# Substitutions in a minibinder against a UspA domain-containing protein

The target was a UspA domain-containing protein from Pooideae.

Target sequence: MGGRNIGVAVDFSSCSKAALRWASTNIIRNGDQLILIHVNNSYQNEQGAVHLWEQSGSPLIPLVEFSDPHVTKTYGLSPDKETLEILAHVANQRGVEVFGKIFYGDPTKKLCEAVDVVPLSCLVIGSRGLSTLKRALMGSVSTYVVNHATCPVTVVKENA

Starting minibinder sequence: GESPEERAGRRARNYKVYLKLKAIAAVVDDMLQELQGDQESPLFKMLNKLYFDISDAKIEALRP

Predicted structure:
Amino acid sequence: MGGRNIGVAVDFSSCSKAALRWASTNIIRNGDQLILIHVNNSYQNEQGAVHLWEQSGSPLIPLVEFSDPHVTKTYGLSPDKETLEILAHVANQRGVEVFGKIFYGDPTKKLCEAVDVVPLSCLVIGSRGLSTLKRALMGSVSTYVVNHATCPVTVVKENA
Amino acid sequence: GESPEERAGRRARNYKVYLKLKAIAAVVDDMLQELQGDQESPLFKMLNKLYFDISDAKIEALRP
Repeated sequence: MGGRNIGVAVDFSSCSKAALRWASTNIIRNGDQLILIHVNNSYQNEQGAVHLWEQSGSPLIPLVEFSDPHVTKTYGLSPDKETLEILAHVANQRGVEVFGKIFYGDPTKKLCEAVDVVPLSCLVIGSRGLSTLKRALMGSVSTYVVNHATCPVTVVKENA
Repeated sequence: GESPEERAGRRARNYKVYLKLKAIAAVVDDMLQELQGDQESPLFKMLNKLYFDISDAKIEALRP
């Protein structure tokens, strides 16, 4: 069956992991590609490396490389153990391919650009991120993406 | 179709190719880093395209 590129935006907060779990259960279909989209806006160890792929982001990174120290150094991808466990389960049980793609810069702009660059059939995002004020129902990133992305966007709320 | 033995042989062969592509990608990455100050040059653009093509080949080599 035909495959779709299903994007899940992560900043490795509890909210983004909830979005990832929700997408894996409710959106992913046999033959889909799950594209983990991470925007690194605080990567500072080597300005040249970040500058190198600032325009287009990293190449697609296969799941098997997510724990490779070279990948961490080159792209700044460092997923936590829980995220890796969720992704491994998705790749194992649904016949789904899992990739990562890292963008560098402002998450609001880069997530919208990712929709066109990959391209994405839809984008799943958590309602809040690491820097979102606790009193806000939605962070500034998710608000911007909902209003500007050119594909369907699903916002996943963690907070009861 | 492909027997289980034939599939296992093909996947083992392809995995060896994957490991070589991974090593080549690291070398090309080093060249891109050396040239990062001149990203508009034809050399940089050619090597960057090569890097992304190698990345696509790695993904294909991993396919069952």

All structures were predicted, and every effect on binding was computed from their interfaces rather than measured.

## Helix 2 and the loop before it

The first variant combined Y51K, S55G and L62M in the binder's second helix. Y51 had rested against target W53, P59 and Y75, hydrogen bonding to the last, while S55 met target P59 and L62 met target P62 and V64. Here the substitutions sharply lowered predicted binding, and the starting sequence remained the working design. K51 lost target W53 and the hydrogen bond, and G55 and M62 only grazed the surface. Thinner packing and a helix-loosening glycine may both have contributed.

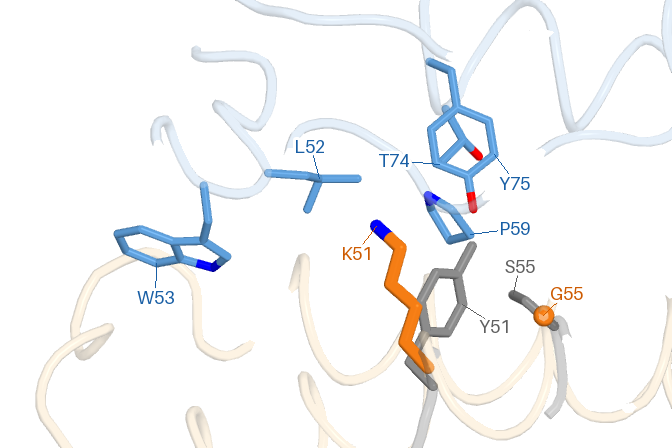
Y51K and S55G near target W53, P59 and Y75, with old side chains gray, new ones orange and target residues blue. Only one of the repeated predictions is pictured each time, with dashes for its possible hydrogen bonds; a bond that most other predictions lack is treated as absent in the text.

Next, Y51I replaced the same tyrosine, and Q36E changed a loop residue that had skimmed target Q47, G48, H51 and L52. Modeling suggested that the binder roughly retained its affinity, and neither substitution was kept. I51 held only target P59, but binder D29 and S55 gained hydrogen bonds to target Y75 and the L60 backbone, respectively, perhaps compensating for the missing ring.

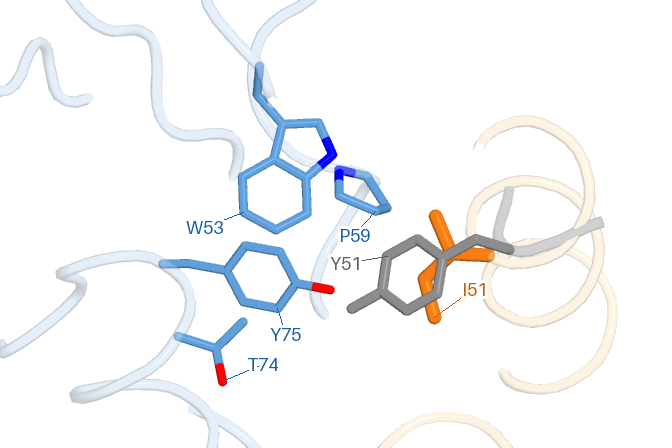
Y51I beside target W53, P59, T74 and Y75.

## Helix 1 and the adjoining loop

K22R altered a helix 1 lysine that formed a salt bridge with target D68, and Q36F put a ring at the lightly engaged loop position. This pair was flagged as probably binding far more loosely than the working design. R22 kept the bridge and F36 merely brushed target G48. Farther away, binder I59 lost target P62 and binder L62 lost target V64, but the previous variant had tolerated both losses, so the contacts left the drop unexplained.

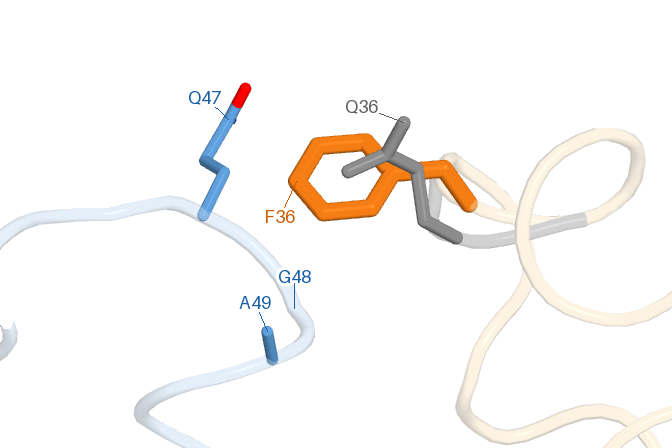
Q36F near target Q47, G48 and A49, with the old binder superimposed on the new pose.

K22R was then paired with Q33F, at a helix 1 glutamine just within reach of target G48 and L52. Here the pair lowered predicted binding. The salt bridge survived, F33 scarcely reached target G48, and the same two helix 2 contacts disappeared. Suspicion fell on the shared arginine, although it was never tested alone.

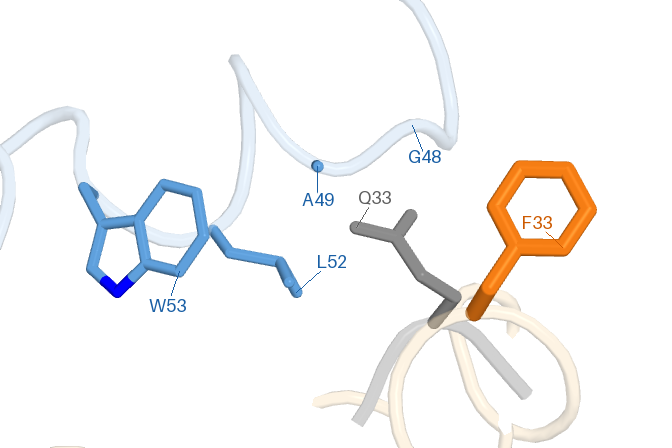
Q33F beside target G48, A49, L52 and W53.

## Helix 2 along the target's W53 to P62 loop

Q36E returned in the binder's loop alongside I59Y and L62F. I59 had nestled among target L60, P62 and F99, with L62 next door on target P62 and V64. Modeling suggested a large loss of affinity. The binder could not be placed reliably, so its new contacts were unknown, though two added rings may have crowded this hydrophobic patch.

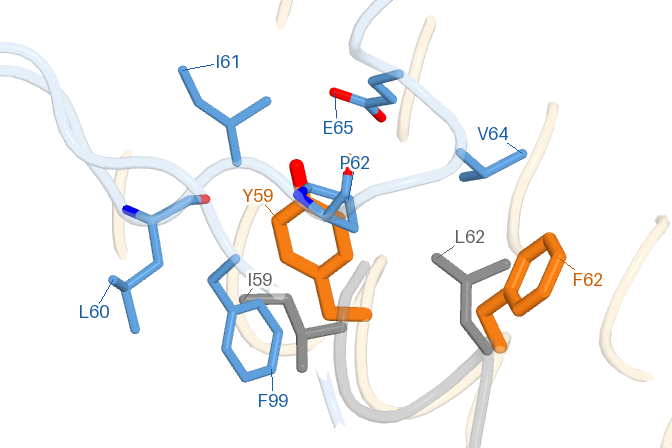
I59Y and L62F, overlaid on the earlier design's pose, near target L60, P62, V64 and F99.

I59M changed the same isoleucine, while F44T removed a helix 2 ring that had lain against target L52. The prediction flagged this variant as much looser than the working design. Again no dependable pose emerged. Threonine offers less hydrophobic surface than phenylalanine, and methionine is more flexible than isoleucine, so either could have hurt.

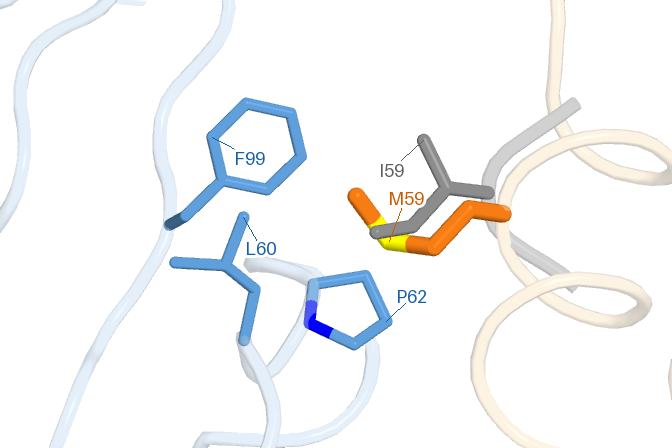
I59M beside target L60, P62 and F99.

I59F came with M31L, at a helix 1 position that had no persistent target contact. Here predicted binding fell steeply, and the binder's placement was uncertain. With three different replacements of I59 faring alike, the patch around target F99 seemed to prefer a compact, branched side chain, though each had a companion substitution.

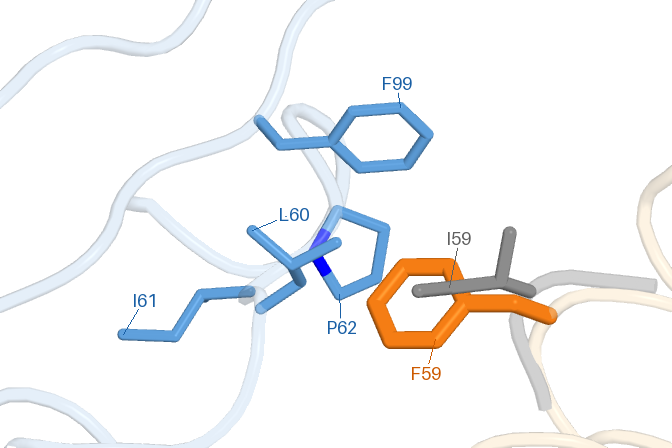
I59F, overlaid on the earlier design's pose, near target L60, P62 and F99.

Y18W and F52Y enlarged one aromatic residue on each helix. Y18 had packed against and hydrogen bonded to target E65, and F52 had covered target W53, S58 and P59. Modeling suggested that the binder lost much of its affinity. Both new rings kept those contacts, with W18 adding target V64 and Y52 bonding to the target G57 backbone. However, binder N48 and Y51 both lost hold of target W53, which may have outweighed the gains.

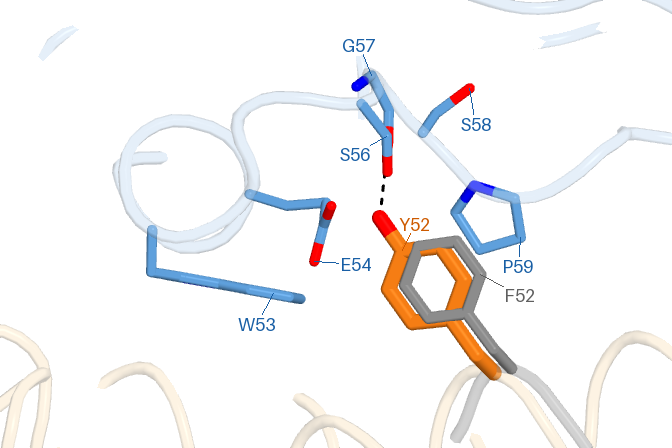
F52Y among target W53, G57, S58 and P59.

Q36P replaced the loop glutamine with its glancing contacts, and S55A removed the hydroxyl from the serine lying on target P59. The result was flagged as probably indistinguishable from the working design and was not carried forward. P36 made no lasting contact, while A55 still met target P59, suggesting that a methyl group sufficed there.

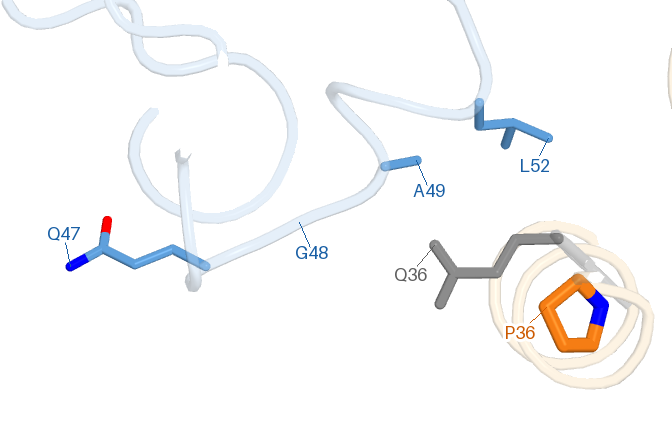
Q36P near target Q47, G48, A49 and L52.

## The surface around target H70, T74 and Y75

A26D added a carboxylate at a helix 1 position with no regular partner, and Y51R replaced the tyrosine touching target W53, P59 and Y75. Here the pair raised predicted binding, and this variant became the working design. R51 kept target P59 and a hydrogen bond to Y75. D26 settled against target H70, despite the nearby negative charge of target D68, and binder D29 gained contacts with target H70 and T74. Broader engagement of helix 1 plausibly explained the gain, though the two substitutions were not tested separately.

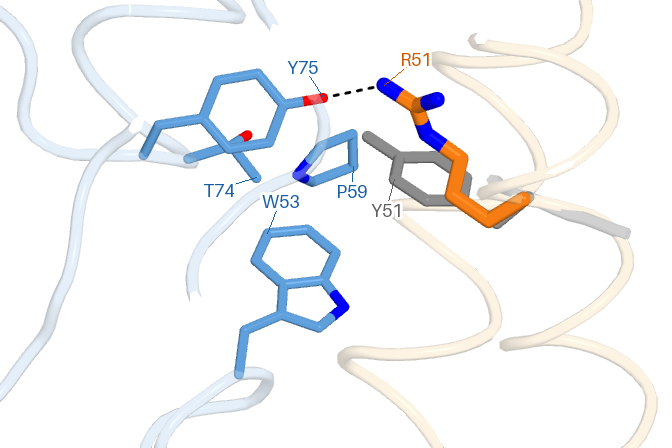
Y51R beside target W53, P59, T74 and Y75.

On that background came D29L and Q36R. D29, in helix 1, had touched target T74 and hydrogen bonded to H70 and Y75, whereas Q36 hardly reached target L52. Modeling suggested that the binder lost affinity. L29 lay against target V50, W53 and T74, and binder R36, Q39 and F44 also gathered on W53. Binder L32 left target L52, and Q39 lost its bond to the target H51 backbone, so the cost may have come from rearrangement around the binder's loop.

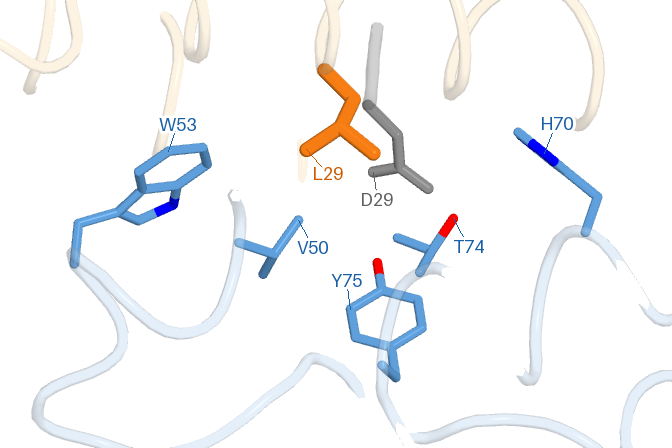
D29L among target V50, W53, H70, T74 and Y75.

D29N neutralized that same aspartate, and R63Y replaced the arginine near the binder's C terminus that formed a salt bridge with target E97. The prediction flagged these as probably looser than the working design. N29 retained only target T74, and Y63 leaned on target E97 and F99 with no charge to pair. Binder N48 and R51 also lost hydrogen bonds, and the added packing apparently did not repay the polar losses.

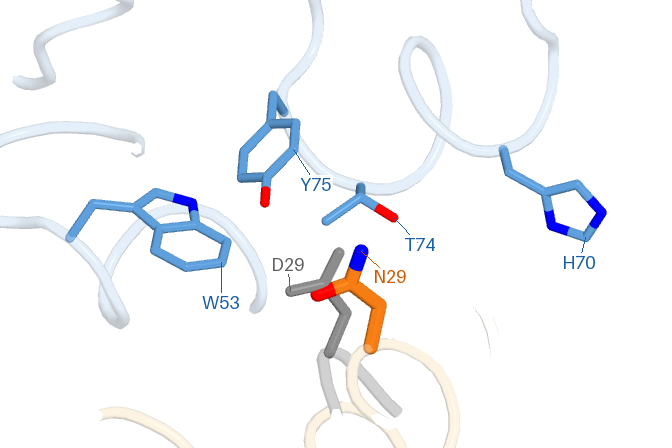
D29N near target W53, H70, T74 and Y75.

K22N shortened the lysine that reached target E65 and D68, while N48L replaced a helix 2 amide hydrogen bonded to target W53. Here predicted binding dropped greatly. N22 only brushed target E65, and L48 made little contact with target L52 or W53. A salt bridge and a hydrogen bond had gone with almost no packing at either site in exchange, which probably accounted for the drop.

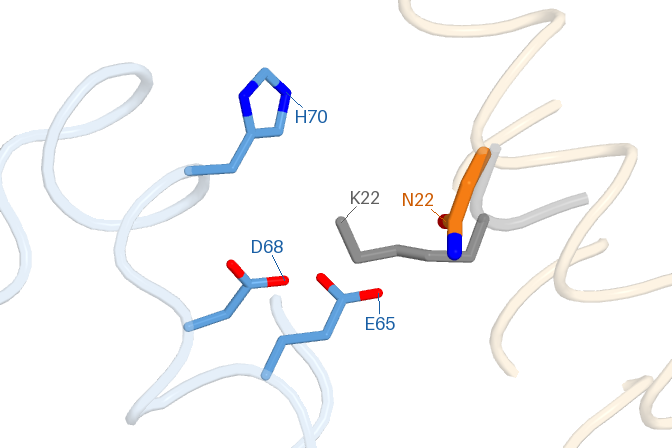
K22N near target E65, D68 and H70.

The next variant combined K22R at that lysine, L43E at a helix 2 position with no steady contact, and R51Y at the arginine touching target P59 and Y75. Modeling suggested reduced affinity. The restored Y51 regained target W53, and R22 bridged to both target E65 and D68, while E43 stayed unengaged. Binder D29 lost contacts with target H70 and T74, but the cause was unclear. Notably, all three variants containing K22R had fared poorly.

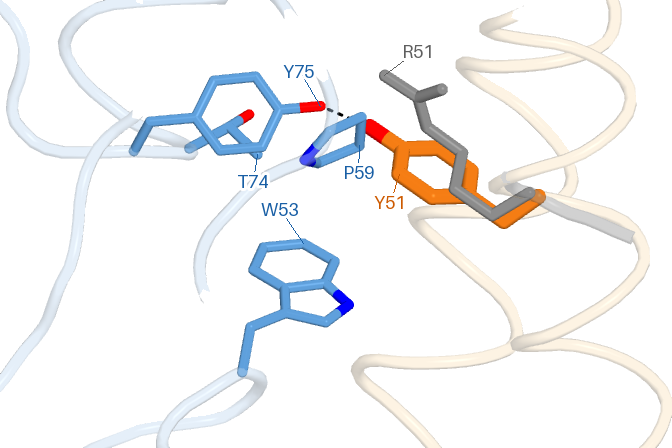
R51Y beside target W53, P59, T74 and Y75.

D29L, R51Y and S55A then came together. All three old residues had made hydrogen bonds: D29 to target H70 and Y75, R51 to target Y75, and S55 to the target L60 backbone. The prediction flagged this combination as probably tighter, and it became the working design, with D26 retained. L29 packed against target W53 and T74, Y51 against target W53, P59 and Y75, and A55 against target P59. Y51 also hydrogen bonded to target Y75 and D26 to target H70, while binder I59 and L62 recovered target P62 and V64.

Each substitution had appeared before in a variant that brought no gain. Together they may have formed a continuous hydrophobic surface over target W53 and P59, or their earlier companions may have masked a benefit.

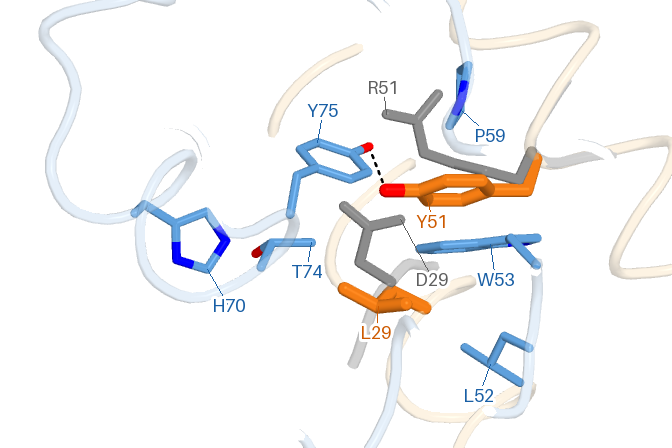
D29L and R51Y among target W53, P59, H70, T74 and Y75.

## Helix 2 over target P59 and V64

Y51W enlarged the ring on target W53, P59 and Y75, K58Y replaced a lysine paired with target E65, and L62Y replaced the leucine on target P62 and V64. Here the substitutions greatly lowered predicted binding. No trustworthy pose was available to inspect, but excess bulk and the loss of a salt bridge were both plausible causes.

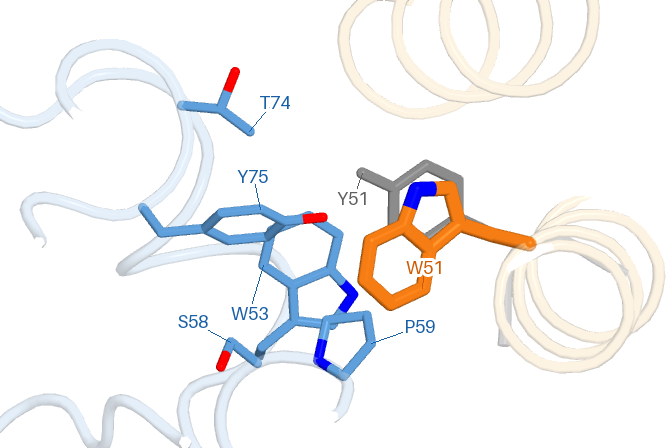
Y51W, overlaid on the earlier design's pose, near target W53, P59 and Y75.

L29Q, F52M and R63A changed the leucine on target W53 and T74, the ring on target W53, S58 and P59, and the arginine paired with target E97. Modeling suggested a severe loss of affinity. Q29 kept only target T74, M52 kept only target P59, and A63 could form no salt bridge. Binder N48 lost its hydrogen bond too, so target W53 was deprived of three partners, a likely part of the penalty.

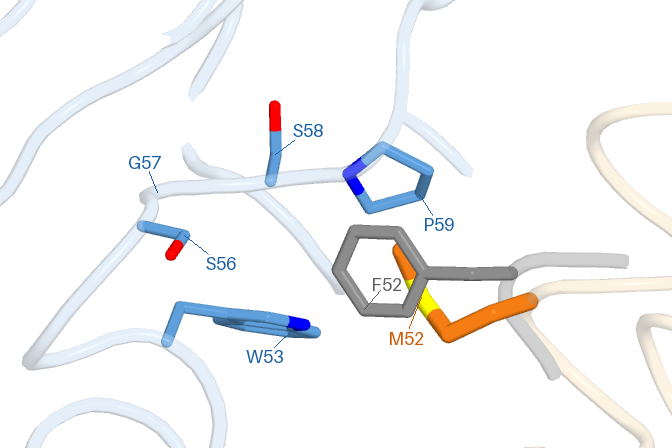
F52M near target W53, S58 and P59.

F52M was also paired with L62F, at the leucine touching target P62 and V64. This variant was flagged as probably binding far more loosely than the working design. M52 again held only target P59, and F62 only target V64. Binder N48 lost its bond to target W53, and Y51 its packing against target Y75. The recurring losses suggested that methionine could not stand in for the flat ring of F52.

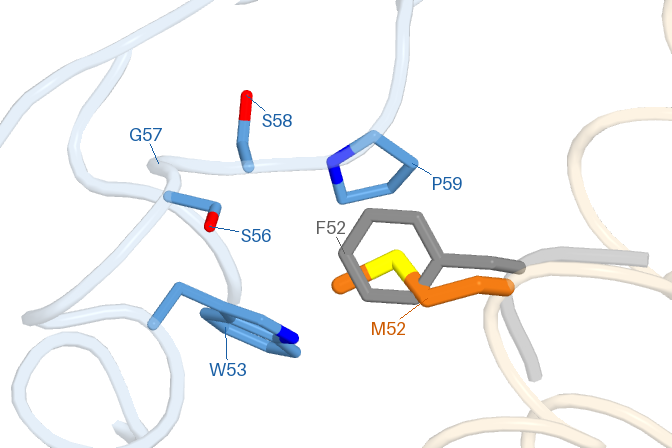
F52M beside target W53, S56, G57, S58 and P59.

## The whole interface

The best design carried A26D, D29L and S55A, with Y51 restored. Its interface was modeled confidently, and it was predicted to bind far better than the start.

Final sequence: GESPEERAGRRARNYKVYLKLKAIADVVLDMLQELQGDQESPLFKMLNKLYFDIADAKIEALRP

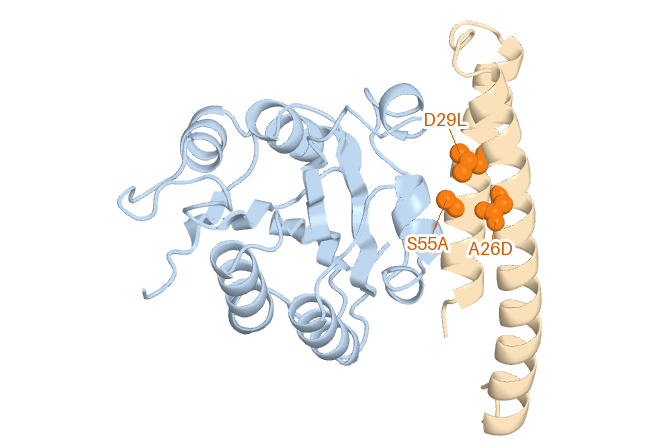
The final complex, with the target pale blue, the binder pale orange and side chains that differ from the start as orange spheres.

The predictions favored a hydrophobic center over target W53 and P59, built from binder L29, Y51, F52 and a small A55, with N48 hydrogen bonding to the tryptophan. On the flanks, binder L32 and F44 covered target L52, while the branched I59 and L62 fitted the patch of target L60, P62, V64 and F99. At the polar rim, binder K22, K58 and R63 paired with target D68, E65 and E97, respectively, and binder Y18, D26 and Q39 hydrogen bonded to target E65, H70 and the H51 backbone.

Because substitutions always came in groups, the warnings remained inferences. Binder position 51 accepted isoleucine or arginine in some settings, but the predictions disfavored variants that replaced K22, F52 or I59, put rings at position 62 or glycine at 55, or removed the rim's positive charges. Above all, they favored keeping target W53 and P59 snugly covered while helix 1 reached target H70 and T74.